The target is a DUF4031 domain-containing protein from Cyanophyceae, possibly a single domain of it.

Target sequence: MAICVDFLVLQYPKSKQVARCGNLWCHLFEDAGDVEALHEFAIAIGLKKKYFQSHRFLPHYDLTPTLRARALKAGAIEKSSAEIVRKARLENRNA

Starting binder, a nanobody numbered sequentially along its chain: DVQLQESGGGLVQAGGSLRLSCAASGSISDFALMGWWRQAPGKEREFVARIFKGGLTYLADSVKGRFTISIDSAENTLALQMNRLKPEDTAVYYCFAFGEDGYWGQGTQVTVSS

Modelled complex:
Amino acid sequence: MAICVDFLVLQYPKSKQVARCGNLWCHLFEDAGDVEALHEFAIAIGLKKKYFQSHRFLPHYDLTPTLRARALKAGAIEKSSAEIVRKARLENRNA
Amino acid sequence: DVQLQESGGGLVQAGGSLRLSCAASGSISDFALMGWWRQAPGKEREFVARIFKGGLTYLADSVKGRFTISIDSAENTLALQMNRLKPEDTAVYYCFAFGEDGYWGQGTQVTVSS
Repeated sequence: MAICVDFLVLQYPKSKQVARCGNLWCHLFEDAGDVEALHEFAIAIGLKKKYFQSHRFLPHYDLTPTLRARALKAGAIEKSSAEIVRKARLENRNA
Repeated sequence: DVQLQESGGGLVQAGGSLRLSCAASGSISDFALMGWWRQAPGKEREFVARIFKGGLTYLADSVKGRFTISIDSAENTLALQMNRLKPEDTAVYYCFAFGEDGYWGQGTQVTVSS
């Protein structure tokens, strides 16, 4: 159970705001789904709660490279989100 | 530059308790978060406990129900109360604070004998 960042990947812009921030993004998430802890951590590194993405398989914030570095300095650990998402999709398929 | 100084480490038998303290050179109320990390020999540094400026606490699963993190505003210290210690808790414990940047203490050794 930890506050995590995954790896920067190239993304197509979802909005004009994202396009102005560049094309490389990663996720900030809590690996057991503790959304309250995730919000407090995001606020501590300078994100606003309105940027939260309530994705059903991976609740998260999107981070620029600068914010990713700040998250690591604040105590986030590197962890792939792929296994969490894959596990959540398998559970949903079997429901 | 912020300086953090840990104290309270030592040798204790399994089942015992220790209280770690961390003194800060600046006001601890200015940090967005503070916490404790630990590093056992041959392992990476791992998260133990965190307290946010608003008072919310967050503990690693391995220490939940045994450890408590707190701030003493009058003493300007961060504390970690460690109860029911296990040999697996043996590590160097580091105080951590985050504001403009991240700041680490030098660490204090905790050794839990079986």

All structures and binding outcomes here come from computational prediction, and none has been measured.

If the budget covers only variants predicted to improve binding, does Y58W, in the binder's CDR2, qualify?

Result: It doesn't; predicted binding goes down. Y58 rests against the target's M1, E30, D34 and A37 and hydrogen-bonds to E30. With tryptophan, the model cannot place the binder reliably. The larger ring may be too bulky to fit while keeping that bond. The starting design remains the current lead.

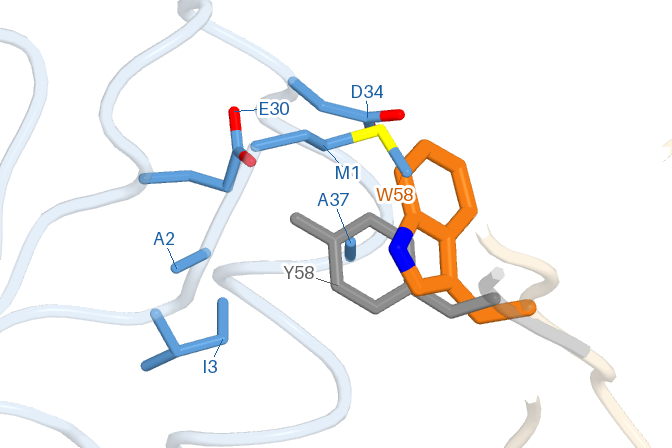
Y58W beside target residues M1, A2, I3, E30, D34 and A37, with the old side chain gray, the new one orange and the target's residues blue. These views use one predicted model apiece and draw its polar contacts as dashes; some don't hold up in repeat predictions, and the text doesn't count them.

Is G54S, also in CDR2, likely to hurt the modelled interaction with the target?

Result: No, it should actually help. G54 has no side chain and makes no consistent contact, whereas serine hydrogen-bonds to the target's E40. A hydroxyl is a good donor for a carboxylate, so the added bond probably explains the gain. G54S is carried forward in the current lead.

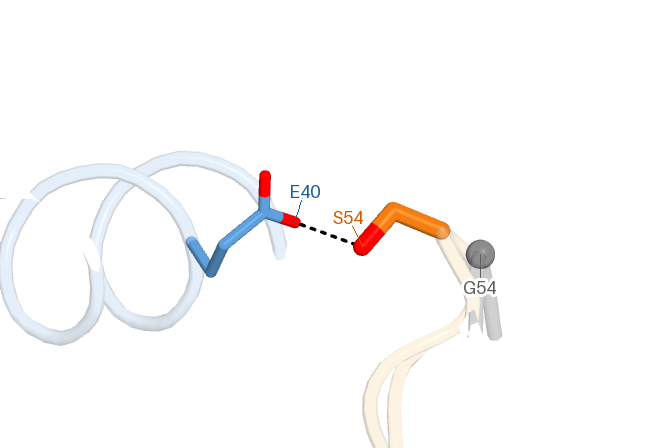
G54S with the target's E40.

Does Y58H push the binder's predicted affinity up or down?

Result: Up, by a large margin. In the current lead, Y58 touches the target's M1, I3 and A37 and hydrogen-bonds to E30 and the backbone of A2. Histidine keeps the E30 bond and fits against A2, I3, E30 and A37. Elsewhere, the binder's W37 gains contact with target I77 and its F52 with target A37, while its D101 loses a salt bridge to target K73.

Taken with the tryptophan step, this suggests that a smaller polar ring lets the binder settle more snugly. The current lead becomes G54S/Y58H.

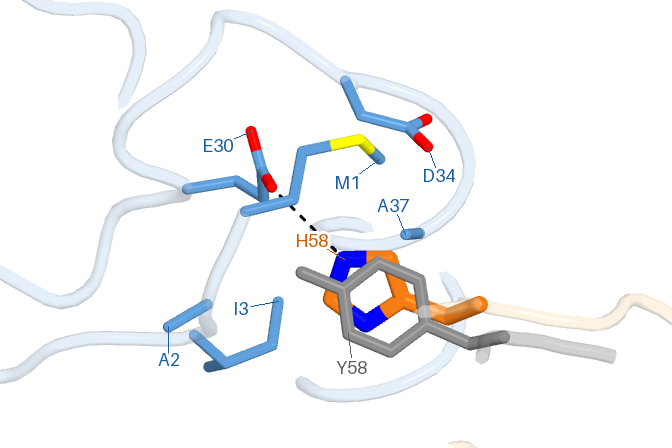
Y58H among the target's M1, A2, I3, E30, D34 and A37.

If L33K is introduced into CDR1, does predicted binding go down?

Result: Yes, it drops sharply. L33 lies against the target's F41, a natural pairing of aliphatic and aromatic side chains. The lysine variant has no dependable binding position, plausibly because burying a charge against a nonpolar ring is costly. Leucine stays.

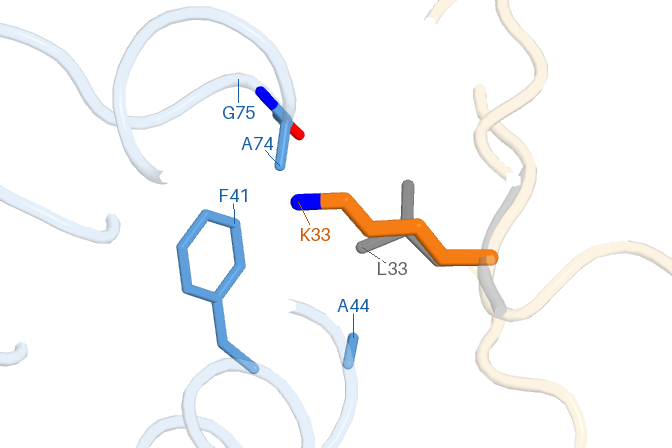
L33K laid onto the earlier design's pose, with the target's F41, A44, A74 and G75.

Does G99A, in CDR3, improve the computed affinity for the target?

Result: No, predicted affinity is steady. Both glycine and alanine hydrogen-bond through their backbone to the target's R70, an interaction that needs no side chain. The binder's neighbouring F98 loses contact with target I45 at no evident cost. The mutation is not kept.

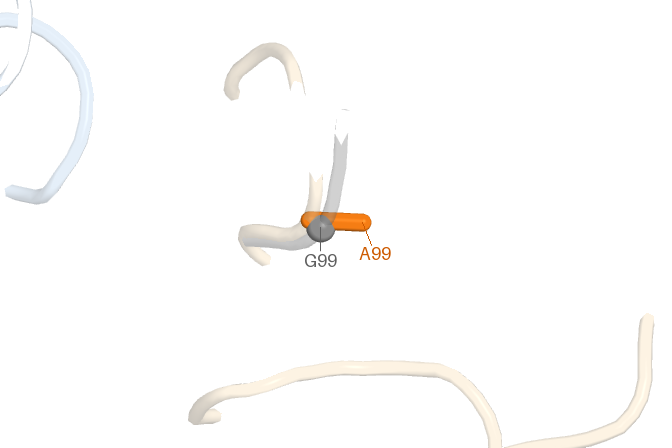
G99A, with no target residue near enough to be drawn.

Up, down, or flat: predicted binding after L59V, in CDR2?

Result: Flat. Leucine only grazes the target's M1, and the shorter valine does the same. With so little contact, trimming this side chain probably gives up little. The current lead keeps L59.

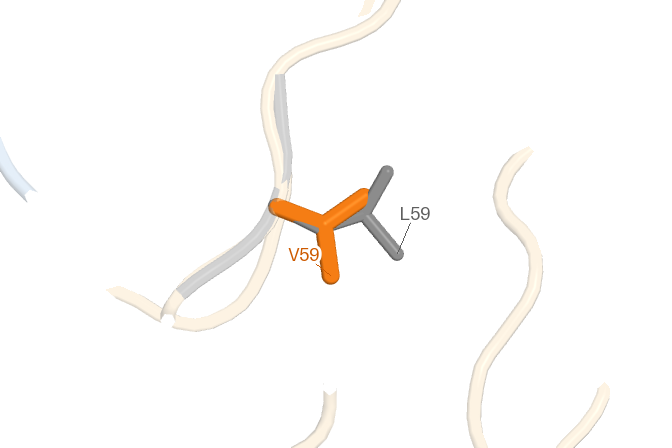
L59V, with no target residue close enough to show.

Would G99N earn a place in a budget reserved for predicted improvements?

Result: It wouldn't; modelled binding is flat. Asparagine loses the backbone bond to the target's R70 and finds no lasting contact of its own. The binder's E100 also loses its backbone bond to R70, while its D101 regains the salt bridge with target K73. These changes may offset each other, or each may matter little. G99 is retained.

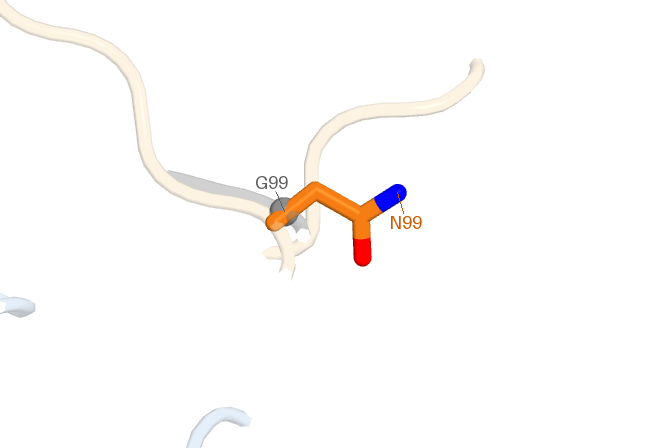
G99N, with no target residue within drawing range.

Is F52Y, in CDR2, expected to hurt the interaction?

Result: Yes, it likely does. F52 sits against the target's helical residues A37, E40 and F41. Tyrosine holds on to E40 and F41 but loses A37, and its hydroxyl gains no hydrogen bond. That extra polar group probably shifts the ring out of a close, largely nonpolar fit. Phenylalanine stays.

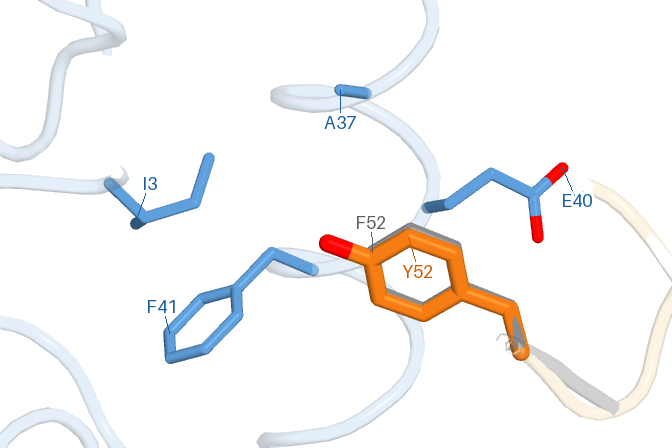
F52Y alongside the target's I3, A37, E40 and F41.

Which way does S54N push the predicted affinity?

Result: Neither direction, it seems. Like serine, asparagine hydrogen-bonds to the target's E40, and it also leans against that residue. The salt bridge between binder D101 and target K73 returns too. Neither addition brings a net gain, suggesting that serine already supplies what is useful here. S54 remains.

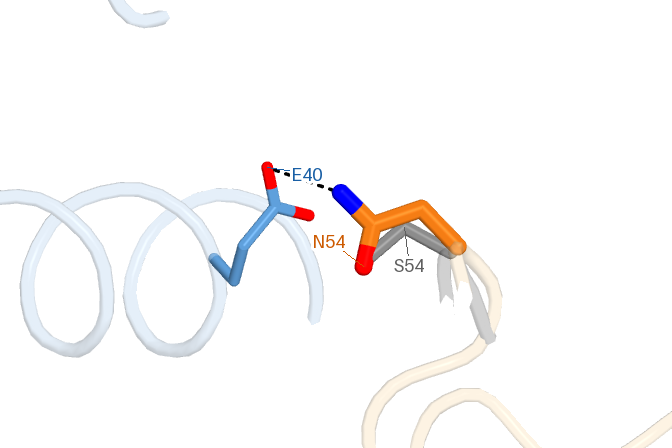
S54N next to the target's E40.

With G99Q in CDR3, does modelled binding go down?

Result: No, it holds steady. Glutamine keeps the backbone bond to the target's R70, but its long side chain adds no contact. The binder's F98 loses target I45, and its E100 loses the backbone bond to R70. This part of the loop appears to tolerate small rearrangements. The current lead is unchanged.

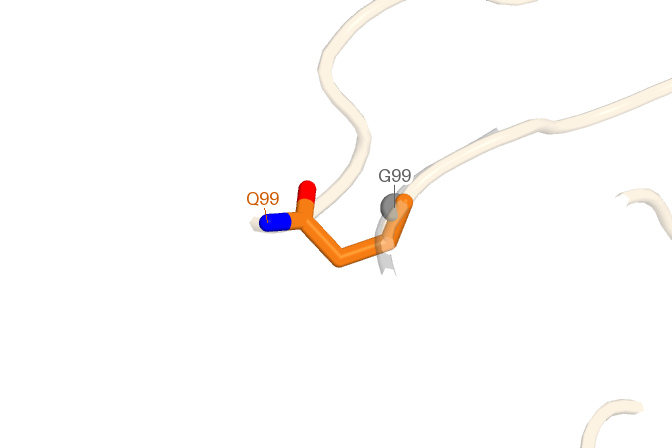
G99Q, with no target residue sufficiently near to appear.

Does L59I improve this binder's predicted affinity?

Result: No, it is expected to stay level. Isoleucine just brushes the target's M1, as leucine and valine do. Reshaping an aliphatic side chain at the fringe of the interface seems to make little difference, and the mutation is set aside.

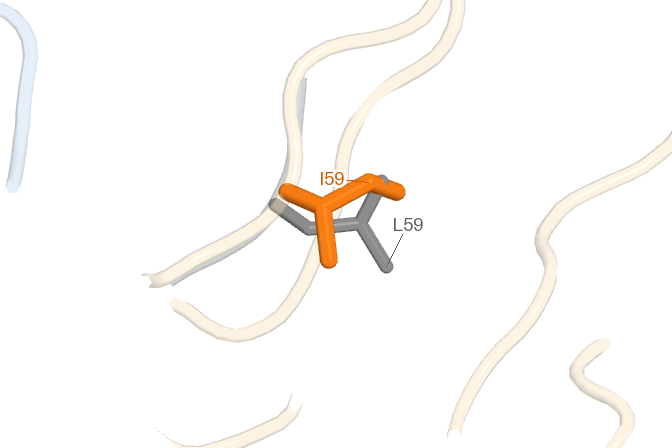
L59I, with no target residue close enough to be included.

Is predicted binding up, down, or flat after L56P, in CDR2?

Result: Down. L56 spans the target's E36 and E40, whose side chains offer nonpolar stems despite their charged tips. Proline reaches only E40. The binder's R50 also loses its hydrogen bond to the backbone of target G75, and its F52 loses target A37. Proline's short reach and constrained backbone may together disturb how CDR2 sits. L56 is kept.

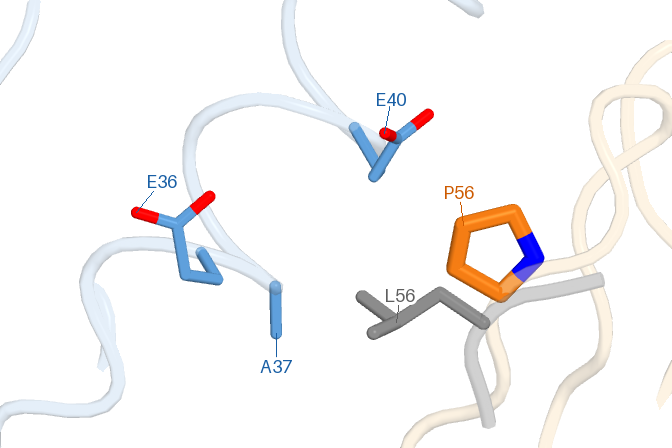
L56P with the target's E36, A37 and E40.

If only predicted gains are worth paying for, does F98L, in CDR3, qualify?

Result: It doesn't; modelled binding falls steeply. F98 nestles among the target's I45, R70, K73 and A74, while leucine retains only A74. The losses spread: binder W37 parts from target I77, binder F52 from target A37, and binder H58 loses its bond to target E30. The broad ring appears to anchor the whole binder in a way that a smaller hydrophobic group cannot. F98 stays.

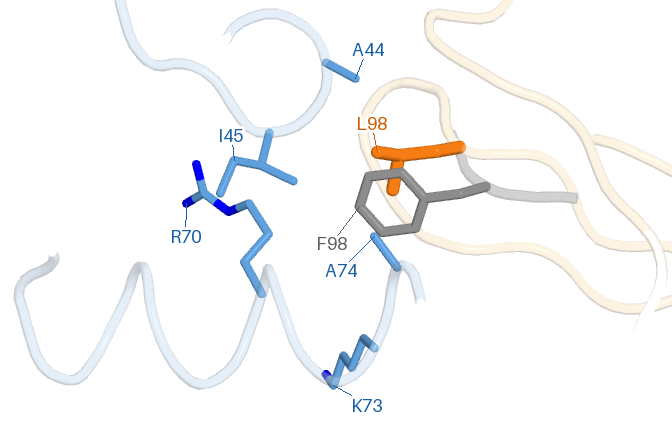
F98L among the target's A44, I45, R70, K73 and A74.

Is I28T, in CDR1, likely to harm the predicted interaction?

Result: No, it probably stays the same. Neither isoleucine nor threonine makes sustained contact with the target, so exchanging a nonpolar side chain for a polar one has little to act on. The current lead keeps I28.

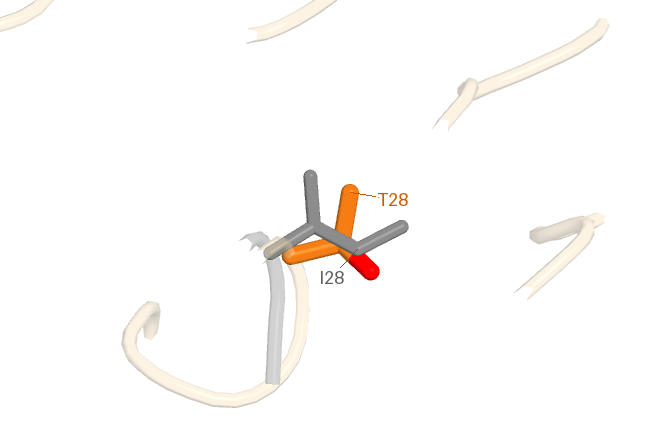
I28T, with no target residue near enough to display.

Does F98S move the computed affinity up or down?

Result: Down, and by a lot. Serine removes the ring that contacts the target's I45, R70, K73 and A74, and the model no longer settles on a trustworthy arrangement. A small polar group presumably leaves this patch uncovered. As with leucine, the outcome points to a need for a large nonpolar surface, and phenylalanine is retained.

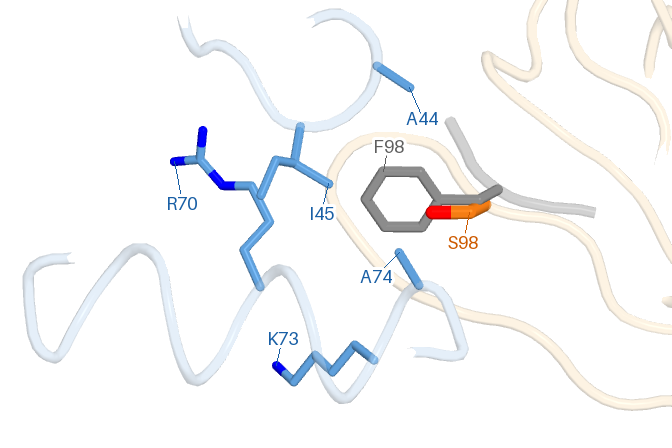
F98S with the target's A44, I45, R70, K73 and A74.

If D101T is introduced into CDR3, does predicted binding drop?

Result: No, it holds steady. In the current lead, D101 makes only glancing contact with the target's K73, and threonine does likewise. Binder F98 loses target I45, again without a clear penalty. The negative charge seems dispensable, consistent with the K73 salt bridge returning in earlier steps without benefit. The mutation is not carried forward.

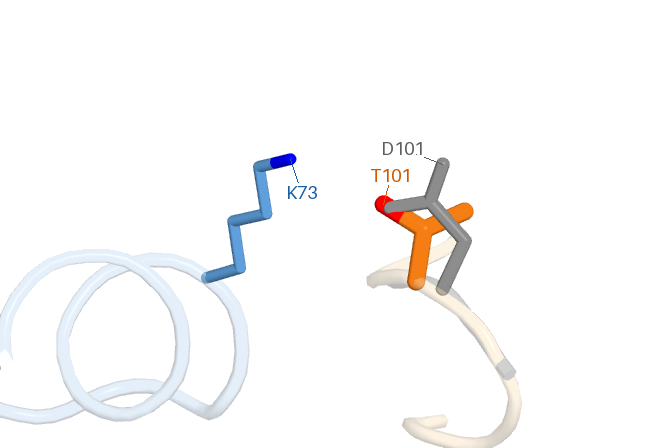
D101T near the target's K73.

Does S54R improve the affinity predicted for this binder?

Result: No, predicted affinity is steady. Arginine replaces serine's hydrogen bond to the target's E40 with a salt bridge. The charges are complementary, but desolvating them and restraining a long side chain may cancel the benefit. Serine, asparagine and arginine all engage E40 and fare about equally, so S54 stays.

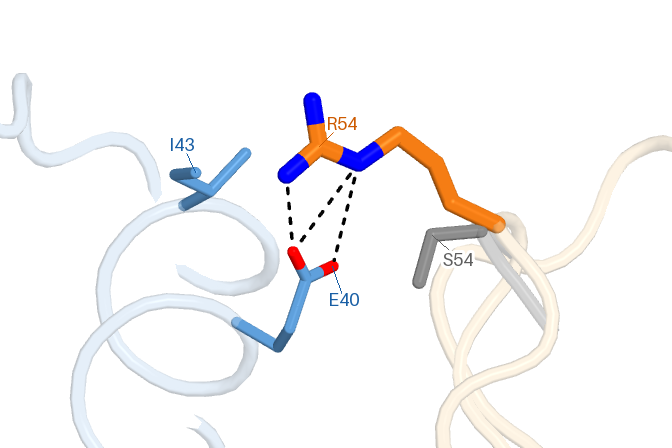
S54R with the target's E40 and I43.

The best design overall is G54S/Y58H, which has a confidently modelled interface and is predicted to bind far better than the start.

Final sequence: DVQLQESGGGLVQAGGSLRLSCAASGSISDFALMGWWRQAPGKEREFVARIFKSGLTHLADSVKGRFTISIDSAENTLALQMNRLKPEDTAVYYCFAFGEDGYWGQGTQVTVSS

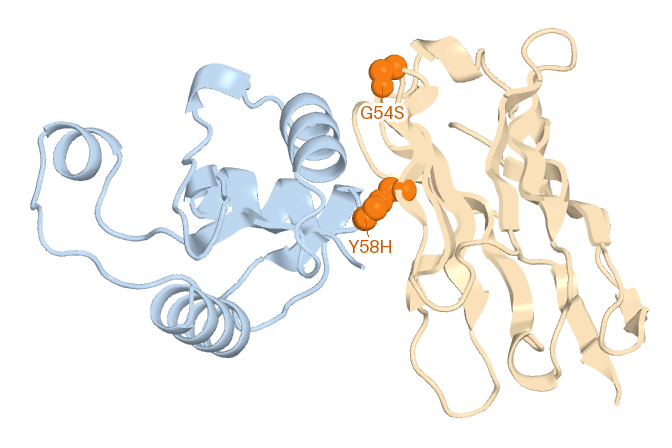
The whole final complex, with the target pale blue, the binder pale orange and the side chains that differ from the start as orange spheres.

For this target, the predictions favor a nonpolar core with well-placed polar partners beside it. The core needs the binder's F98 against target I45, R70, K73 and A74, its L33 against F41, and its F52 against A37, E40 and F41. Binder L56 extends the packing over target E36 and E40. At binder position 58, a compact histidine that hydrogen-bonds to target E30 does best of the residues tried. Position 54 benefits from a donor for target E40, and serine is enough.

The binder's A32, W37, R50, D61, K64 and F96 also contact the target, but are never mutated, so their importance is untested. Binder positions 28, 59, 99 and 101 accept the mutations tried with no predicted gain, and added salt bridges bring no evident improvement. The predictions argue against shrinking the binder's F98, putting lysine at 33, adding a hydroxyl to F52, placing proline at 56 or enlarging 58 to tryptophan.